Side-chain replacements in an antibody Fv against a MazG domain protein

The target is the NTP pyrophosphohydrolase MazG putative catalytic core domain-containing protein from Cyanophyceae.

Target sequence: MIPASVKPSSWLEKGIQIEKVNSLNLFKLTDELQDRMQELVDKKLSDSLTPKEASELEAIGDLIFIVTYINGQIVSAAQQSQDTETWEQKLDKN

Starting Fv, numbered sequentially along each chain: VH: QVQLVQSGAEVKKPGASVKVSCKASGYSRTWYIMHWVRQAPGQGLEWMGYISTSAGDTKYAQNFQDRVTMTRDTSISTAYMELSRLRSDDTAVYYCARTPARDDGGLPIDYWGQGTTVTVSS VL: DIVMSQSPSSLSASVGDRVTITCKSSQSLYYEKYGINLLAWYQQKPGKSPKLLIYWANMLESGVPDRFSGSGSGTDFTLTISSLQPEDFATYYCQQYLSSITFGQGTKLEIK

The two are predicted to dock like this:
């Protein structure tokens, strides 16, 4: 029997949003997901994390990895197919 | 926009201590580790250690282990690095730099502080 | 600790040149859980904080021009700038983040 786990899909609808960064639409974590992560981390540190909550925390970590990977692919593809936003424009925003 | 804002420049004599602060402001991830990295004039980047801002646990580079203390105050989103028994070769720019928590997919440093110049001279 | 060795320590090049900087780690940087290498490249200009160029050895940070590329795996990594621009003259650092972090000693890229 496969143990019950919290799937990334439970956070896909509420935990992920799109934000424009440097003229690209990239995925970003919502405040709701980040708050839940903090809650689970705090429970882990106080040794009060249930097995189901431990699975949820690991699934959130996997979701973050997937989102980061996808964003990296979006950036790579856009830069290979586009010509024009300069390095200096990005520097000026800081 | 997330920023790491560090305390101002310090001038110290040999044998003294310095405590540099790094305040996170704006939107940021709830999972992060604050690293401290220094750069002596004309030299490369030298990692000093980190503090986990949620747990408060630390790891120090061997070169600094007996002289550095890293702390944080989560209520004001501020991390601190204190270096004691200063010597002239501790003259450097000290940076705070943030990574997400280790378990969240191996993400790089996402923000750097502006740097704090510490000068140690007689 | 994981030691990072970077070469060359400095180099001179002209606008339009192709430049290659190498970085070697004392241990594999391969993170098996996700099949990635935990190696980053940074650019630093005088008086400025370092700026991320590449993460996971080969992924470009948003806003970084595609003339920058990263390659390699395990212990051997390369940063390539395919056609130097005037704004690319800076110091470049590799950095591992598999275990804590450590930096290479830097490569200063100067105009010839």

All structures and binding effects described here are computed, and none has been measured.

(1) With heavy-chain Tyr27 to His and light-chain Ile36 to Trp, Trp56 to Leu and Ser62 to Met in place, predicted binding is weaker than for the starting Fv, which remains the baseline. In the baseline, Tyr27 hydrogen-bonds to target Asp31 and lies against target Gln34, Ile36 meets target Phe65, Trp56 covers target Phe65, Thr68 and Tyr69, and Ser62 hydrogen-bonds to target Asn22. The variant cannot be placed reliably on the target, so its contacts are unknown, and no one replacement can be blamed.

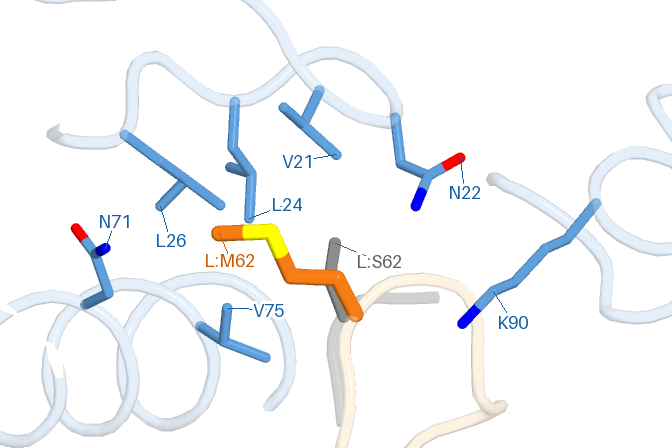
Light-chain Ser62 to Met is overlaid on the baseline pose near target Asn22 and Val75, with the old side chain gray, the new one orange and target residues blue. Each close-up shows one of several predicted models, with close polar atoms joined by dashes; some don't hold up in repeat predictions, and the text doesn't count them.

(2) The heavy-chain Ser52 to Tyr replacement is predicted to help. Serine at this CDR-H2 position makes no lasting contact, whereas tyrosine reaches target Val41 and Leu45. Nearby, heavy-chain Ser54 gains a hydrogen bond to target Asp42, and heavy-chain Ala55 stops packing against target Leu45. The benefit probably comes from the ring covering two aliphatic side chains one helical turn apart. This design becomes the baseline.

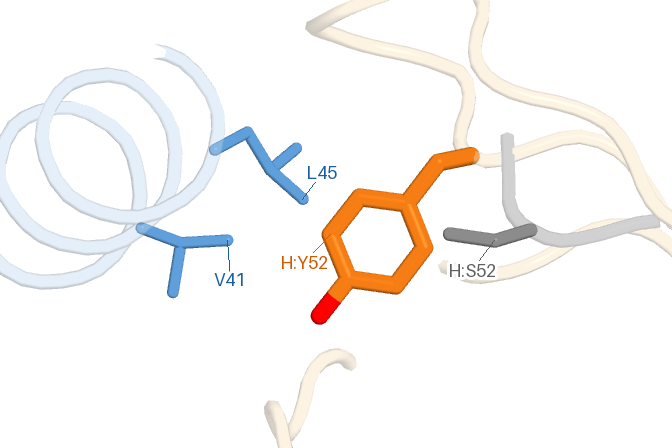
Heavy-chain Ser52 to Tyr is shown with target Val41 and Leu45.

(3) Against the target, the variant combining heavy-chain Tyr52 to Asp and Asp57 to Asn with light-chain Gly35 to Arg and Tyr55 to His is predicted to perform far worse than the baseline. Beforehand, Tyr52 covers target Val41 and Leu45, Asp57 also meets that leucine, Tyr55 rests on target Thr68, and Gly35 has no regular partner. No dependable pose emerges afterwards. A carboxylate should suit the hydrophobic patch poorly, but its effect is not isolated. The baseline is kept.

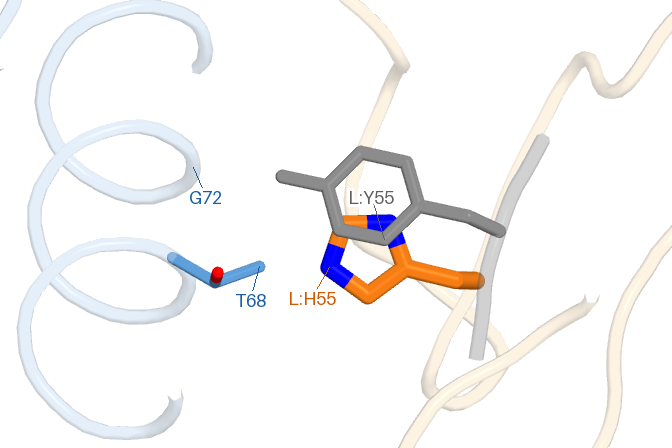
Light-chain Tyr55 to His is shown with target Thr68 and Gly72.

(4) With heavy-chain Ser28 to Thr, Ala101 to Ile and Arg102 to Tyr and light-chain Met59 to Phe in place, predicted binding is stronger than for the baseline. Phe59 keeps the methionine's contact with target Gly72 and adds target Tyr69, plausibly because a flat ring fits where glycine leaves the helix surface open. In CDR-H3, Ile101 only grazes target Met37, as alanine does, while Tyr102 extends the arginine's faint contact with target Ile64 to target Met37 and Gly61. Thr28 loses the serine's hydrogen bond to target Asp31. The gain cannot be apportioned, and all four replacements enter the baseline.

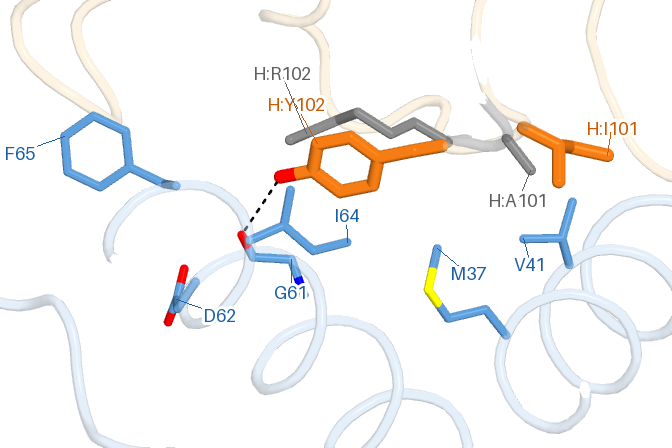
Heavy-chain Arg102 to Tyr and Ala101 to Ile appear with target Met37, Val41, Gly61 and Ile64.

(5) The heavy-chain Asp57 to Thr replacement seems to do little to predicted binding. Both side chains merely brush target Leu45, suggesting that the negative charge matters little here. Heavy-chain Leu107 loses its contact with target Ile64 at no evident cost. The baseline retains Asp57.

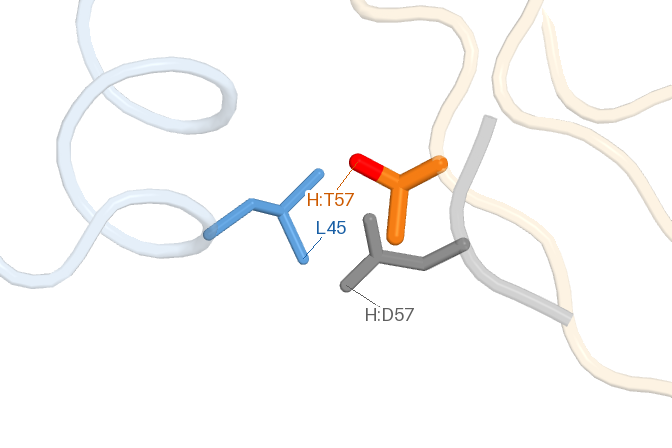
Heavy-chain Asp57 to Thr is shown beside target Leu45.

(6) The light-chain Trp56 to Arg variant is predicted to perform worse than the baseline. Tryptophan in CDR-L2 spans target Phe65, Thr68 and Tyr69. Arginine still meets the phenylalanine and hydrogen-bonds to the threonine, but loses the tyrosine. The pose shifts, separating light-chain Tyr55 from target Thr68 and heavy-chain Leu107 from target Ile64, although heavy-chain Thr30 gains a hydrogen bond to target Gln38. A flexible, charged side chain apparently substitutes poorly for a broad ring on this aromatic surface. Trp56 stays.

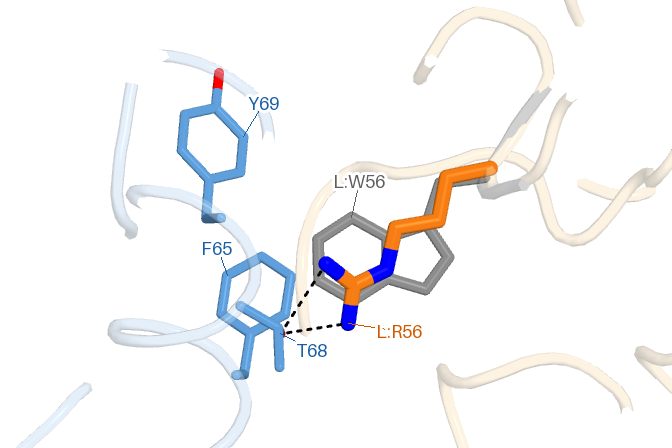
Light-chain Trp56 to Arg is shown with target Phe65, Thr68 and Tyr69.

(7) With heavy-chain Thr28 to Ser, Trp31 to Thr and Tyr52 to Ser and light-chain Phe59 to Leu in place, predicted binding is far weaker than for the baseline. Thr31 keeps target Gln38 but loses target Gln34. Ser52 only skims target Asp42 and Leu45, and Leu59 trades packing on target Tyr69 and Gly72 for faint contact with target Gly72 and Gln73. Ser28 loses a marginal contact with target Asp31, while light-chain Ser62 gains one with target Val75. Removing three aromatic rings together probably leaves much less surface buried. The baseline stands.

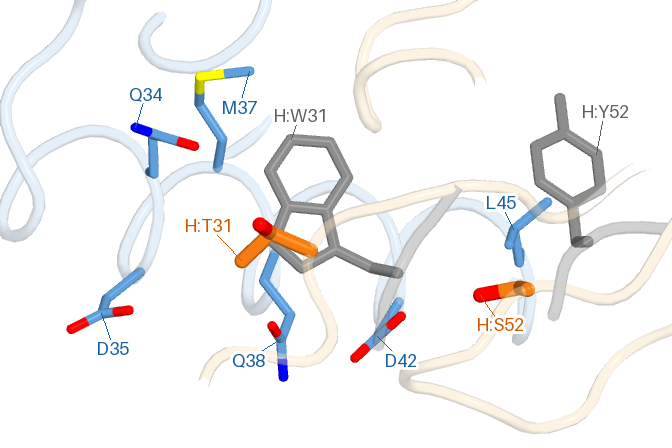
Heavy-chain Trp31 to Thr and Tyr52 to Ser appear with target Gln34, Gln38, Asp42 and Leu45.

(8) The heavy-chain Trp31 to Pro replacement is predicted to hurt. Tryptophan in CDR-H1 lies across target Gln34 and Gln38, whereas proline meets target Gln38 and Val41 in a shifted pose, and heavy-chain Leu107 leaves target Ile64. The smaller surface is a likely cause, and proline may also constrain the loop. Trp31 is retained.

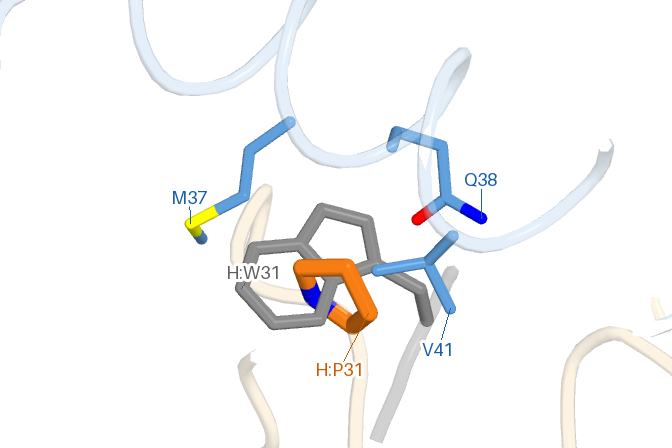
Heavy-chain Trp31 to Pro is shown near target Met37, Gln38 and Val41, with the old binder overlaid on the new pose.

(9) Against the target, the heavy-chain Tyr52 to Val variant is expected to perform worse than the baseline. Valine loses the tyrosine's contact with target Leu45, and the Fv shifts. Hydrogen bonds from heavy-chain Ser54 to target Asp42 and from light-chain Val64 to target Gln79 disappear, as does the packing of heavy-chain Leu107. New hydrogen bonds from heavy-chain Thr30 to target Gln38 and a salt bridge from light-chain Lys33 to target Glu58 do not compensate. Hydrophobicity without reach seems insufficient here, and Tyr52 stays.

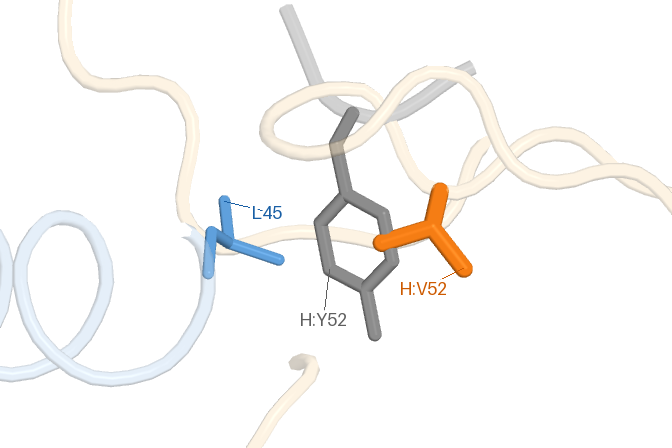
Heavy-chain Tyr52 to Val is shown with target Leu45.

(10) With heavy-chain Asp104 to Glu in place, predicted binding is about the same as for the baseline. Neither residue engages the target steadily from this CDR-H3 position, so an extra methylene with the same charge presumably has little to alter. The replacement is not carried forward.

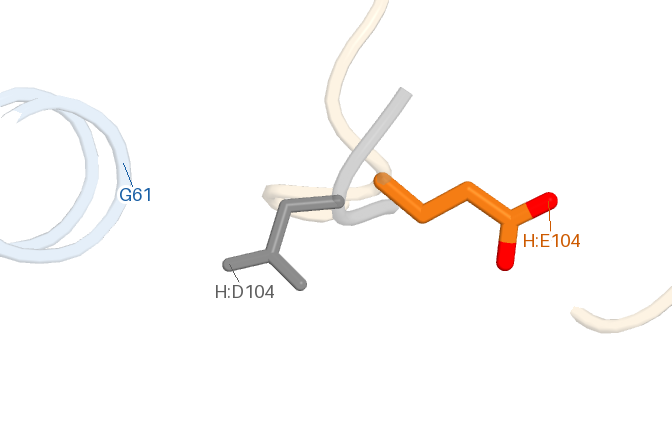
Heavy-chain Asp104 to Glu is shown with target Gly61.

(11) The light-chain Tyr55 to Gly replacement is predicted to hurt greatly. This framework tyrosine rests against target Thr68, and without it the model finds no trustworthy placement for the Fv. Glycine removes the ring and loosens the backbone, so the loss may reflect both the missing contact and poorer support for neighbouring light-chain Trp56. The baseline keeps Tyr55.

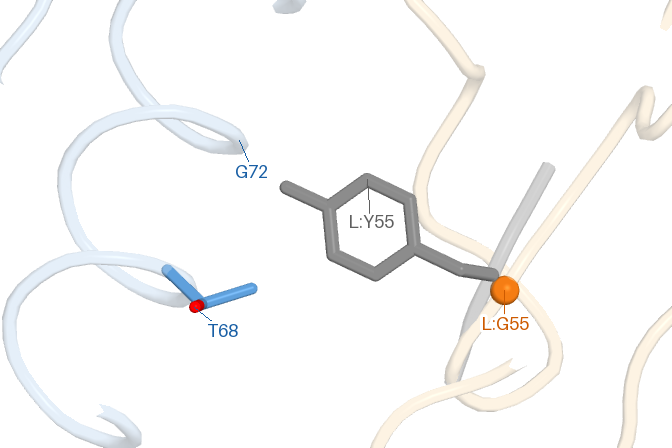
Light-chain Tyr55 to Gly is shown with target Thr68 and Gly72.

(12) The variant combining heavy-chain Arg29 to Phe, Trp31 to Gly and Pro108 to Arg with light-chain Tyr34 to Lys is predicted to perform far worse than the baseline. In the baseline, Arg29 forms salt bridges with target Asp31 and Asp35, Trp31 covers target Gln34 and Gln38, and Pro108 makes no persistent contact. Tyr34 hydrogen-bonds to the target backbone at Gly61 and Asp62 and to that aspartate's side chain, while lying against target Phe65. The variant's pose is too uncertain to interpret, and the four effects cannot be separated here. The baseline is unchanged.

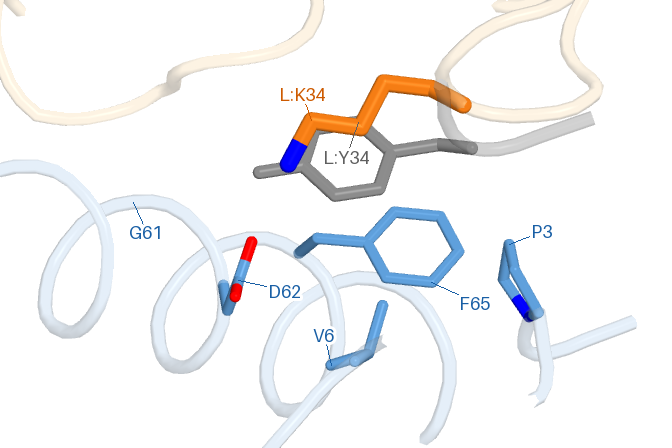
Light-chain Tyr34 to Lys is overlaid on the baseline pose near target Gly61, Asp62 and Phe65.

(13) With heavy-chain Arg29 to Phe alone in place, predicted binding is far stronger than for the baseline. The salt bridges to target Asp31 and Asp35 vanish, and phenylalanine makes no lasting contact of its own. Elsewhere in the heavy chain, Thr30 gains a hydrogen bond to target Gln38, Ile101 packs against that glutamine, Trp31 reaches target Asp31, and Leu107 leaves target Ile64. The benefit therefore looks indirect, perhaps through a better-seated CDR-H1. It also suggests that the loss in design 12 involves the accompanying replacements. Phe29 joins the baseline.

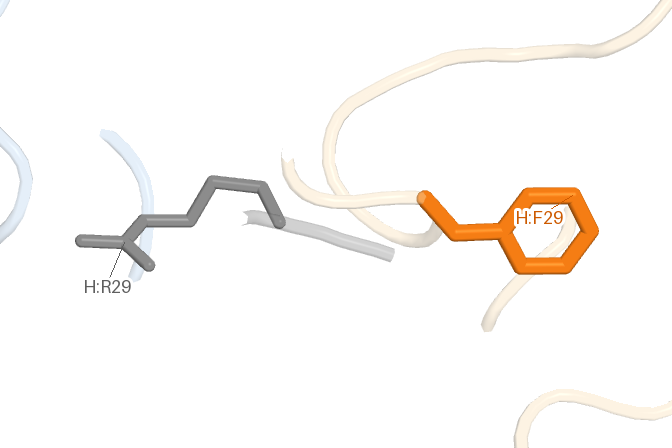
Heavy-chain Arg29 to Phe is shown with the old binder overlaid on the new pose and no target residue close enough to draw.

(14) The light-chain Lys33 to Asn replacement seems to leave predicted binding much as it is. Asparagine gives up the salt bridge to target Glu58 without finding another partner, and light-chain Ser62 loses its hydrogen bond to target Asn22. These polar contacts may yield little net benefit because water competes for them. The baseline retains Lys33.

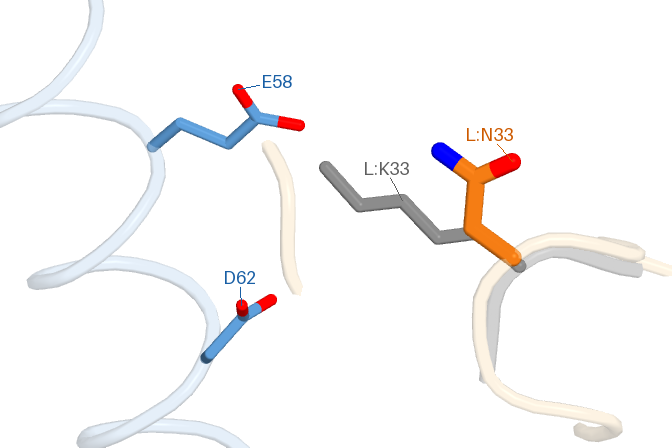
Light-chain Lys33 to Asn is shown with target Glu58 and Asp62.

(15) Against the target, the variant with heavy-chain Ser54 to Ile and light-chain Trp56 to Tyr, Phe59 to Leu and Ser62 to Asn is predicted to perform far worse than the baseline. Ile54 touches target Asp42 but cannot reproduce the serine's hydrogen bonds to target Gln38 and Asp42. Tyr56 keeps target Phe65 and Thr68 but misses target Tyr69, which Leu59 retains while losing target Gly72. Asn62 exchanges the hydrogen bond to target Asn22 for contact with target Val75, and heavy-chain Ile101 leaves target Gln38. Lost hydrogen bonds and reduced aromatic coverage may both contribute. None of these replacements is kept.

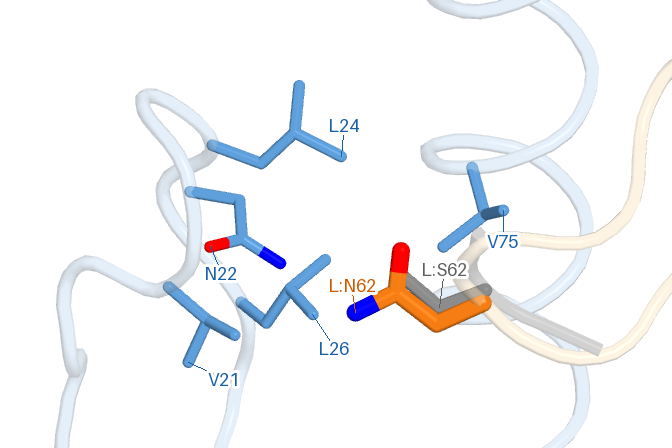
Light-chain Ser62 to Asn appears with target Val21, Asn22, Leu24, Leu26 and Val75.

(16) With heavy-chain Thr30 to His, Trp31 to Ser, Ala55 to Ile and Ile101 to Leu in place, predicted binding is far weaker than for the baseline. Trp31 covers target Asp31, Gln34 and Gln38 and hydrogen-bonds to target Asp35, whereas serine scarcely reaches target Gln34. Leu101 loses target Met37, His30 preserves the hydrogen bond to target Gln38, and Ile55 packs more fully against target Asp42 and Leu45. As the pose moves, heavy-chain Asp103 meets target Lys44 and Leu57, while heavy-chain Asp57 and light-chain Lys33 lose their contacts. A cost from removing the tryptophan would agree with design 8, but is not isolated here. The baseline stands.

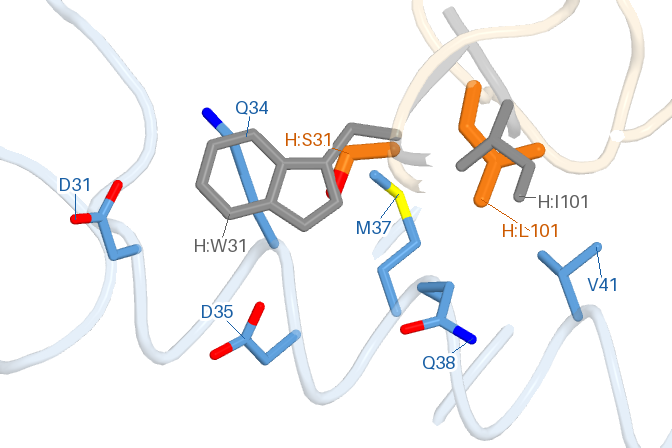
Heavy-chain Ile101 to Leu and Trp31 to Ser appear with target Asp31, Gln34, Asp35, Met37, Gln38 and Val41.

(17) The heavy-chain Thr30 to Gln replacement is predicted to make little difference. The threonine's hydrogen bond to target Gln38 gives way to a glancing contact, suggesting that this bond alone does not account for the gain in design 13. Thr30 stays.

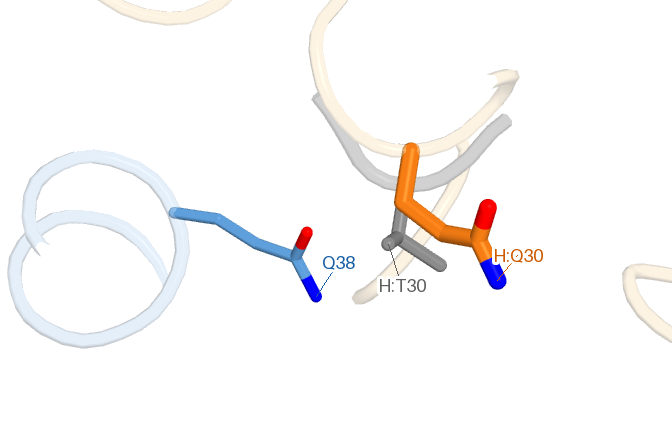
Heavy-chain Thr30 to Gln is shown beside target Gln38.

(18) The heavy-chain Asp57 to Val variant is predicted to perform on par with the baseline. Both residues lie against target Leu45, and heavy-chain Tyr102 gains contact with target Met37. A nonpolar neighbour for the leucine brings no clear advantage, possibly because heavy-chain Tyr52 already covers it. Asp57 is retained.

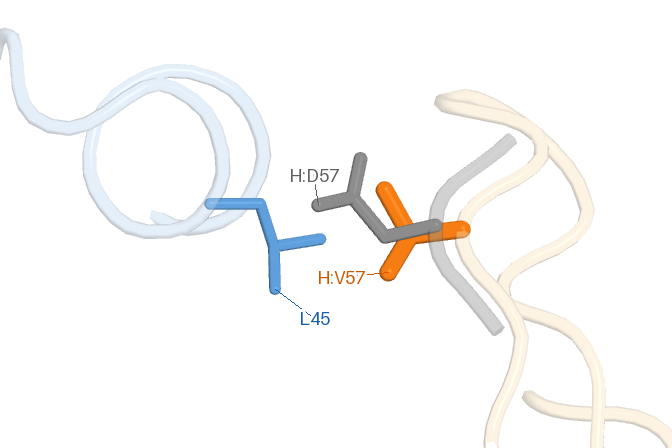
Heavy-chain Asp57 to Val is shown beside target Leu45.

Design 13 is the best overall, with a confidently modelled interface and far stronger predicted binding than the starting Fv. It carries heavy-chain Ser28 to Thr, Arg29 to Phe, Ser52 to Tyr, Ala101 to Ile and Arg102 to Tyr, together with light-chain Met59 to Phe.

Final sequence: VH: QVQLVQSGAEVKKPGASVKVSCKASGYTFTWYIMHWVRQAPGQGLEWMGYIYTSAGDTKYAQNFQDRVTMTRDTSISTAYMELSRLRSDDTAVYYCARTPIYDDGGLPIDYWGQGTTVTVSS VL: DIVMSQSPSSLSASVGDRVTITCKSSQSLYYEKYGINLLAWYQQKPGKSPKLLIYWANFLESGVPDRFSGSGSGTDFTLTISSLQPEDFATYYCQQYLSSITFGQGTKLEIK

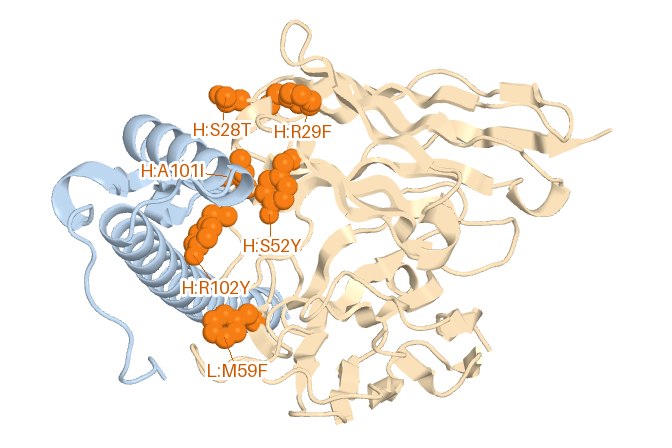
The final complex is shown with the target pale blue, the binder pale orange and the side chains that differ from the start as orange spheres.

The predictions favor a binder that lays large aromatic side chains along two helical stretches of the target. On the stretch from target Asp31 to Leu45, heavy-chain Trp31 covers the glutamines and heavy-chain Tyr52 reaches the valine and leucine. On the stretch from target Gly61 to Gly72, light-chain Tyr55 and Trp56 together cover target Phe65, Thr68 and Tyr69. Single replacements support each of these four rings. Phenylalanine is also strongly favored over arginine at heavy-chain position 29, although it does not steadily touch the target.

Other preferences rest only on modelled contacts and combined replacements. These are a small hydrogen-bonding residue at heavy-chain Ser54, hydrophobic bulk at heavy-chain Ile101 and Tyr102 and light-chain Ile36, a hydroxyl-bearing ring at light-chain Tyr34, and a flat ring at light-chain Phe59. Heavy-chain positions 30, 57 and 104 and light-chain position 33 tolerate the single replacements tried. The predictions argue against exchanging the central rings for small or charged residues, and against preserving a salt bridge for its own sake, since those to target Asp31, Asp35 and Glu58 can be lost without weakening computed binding.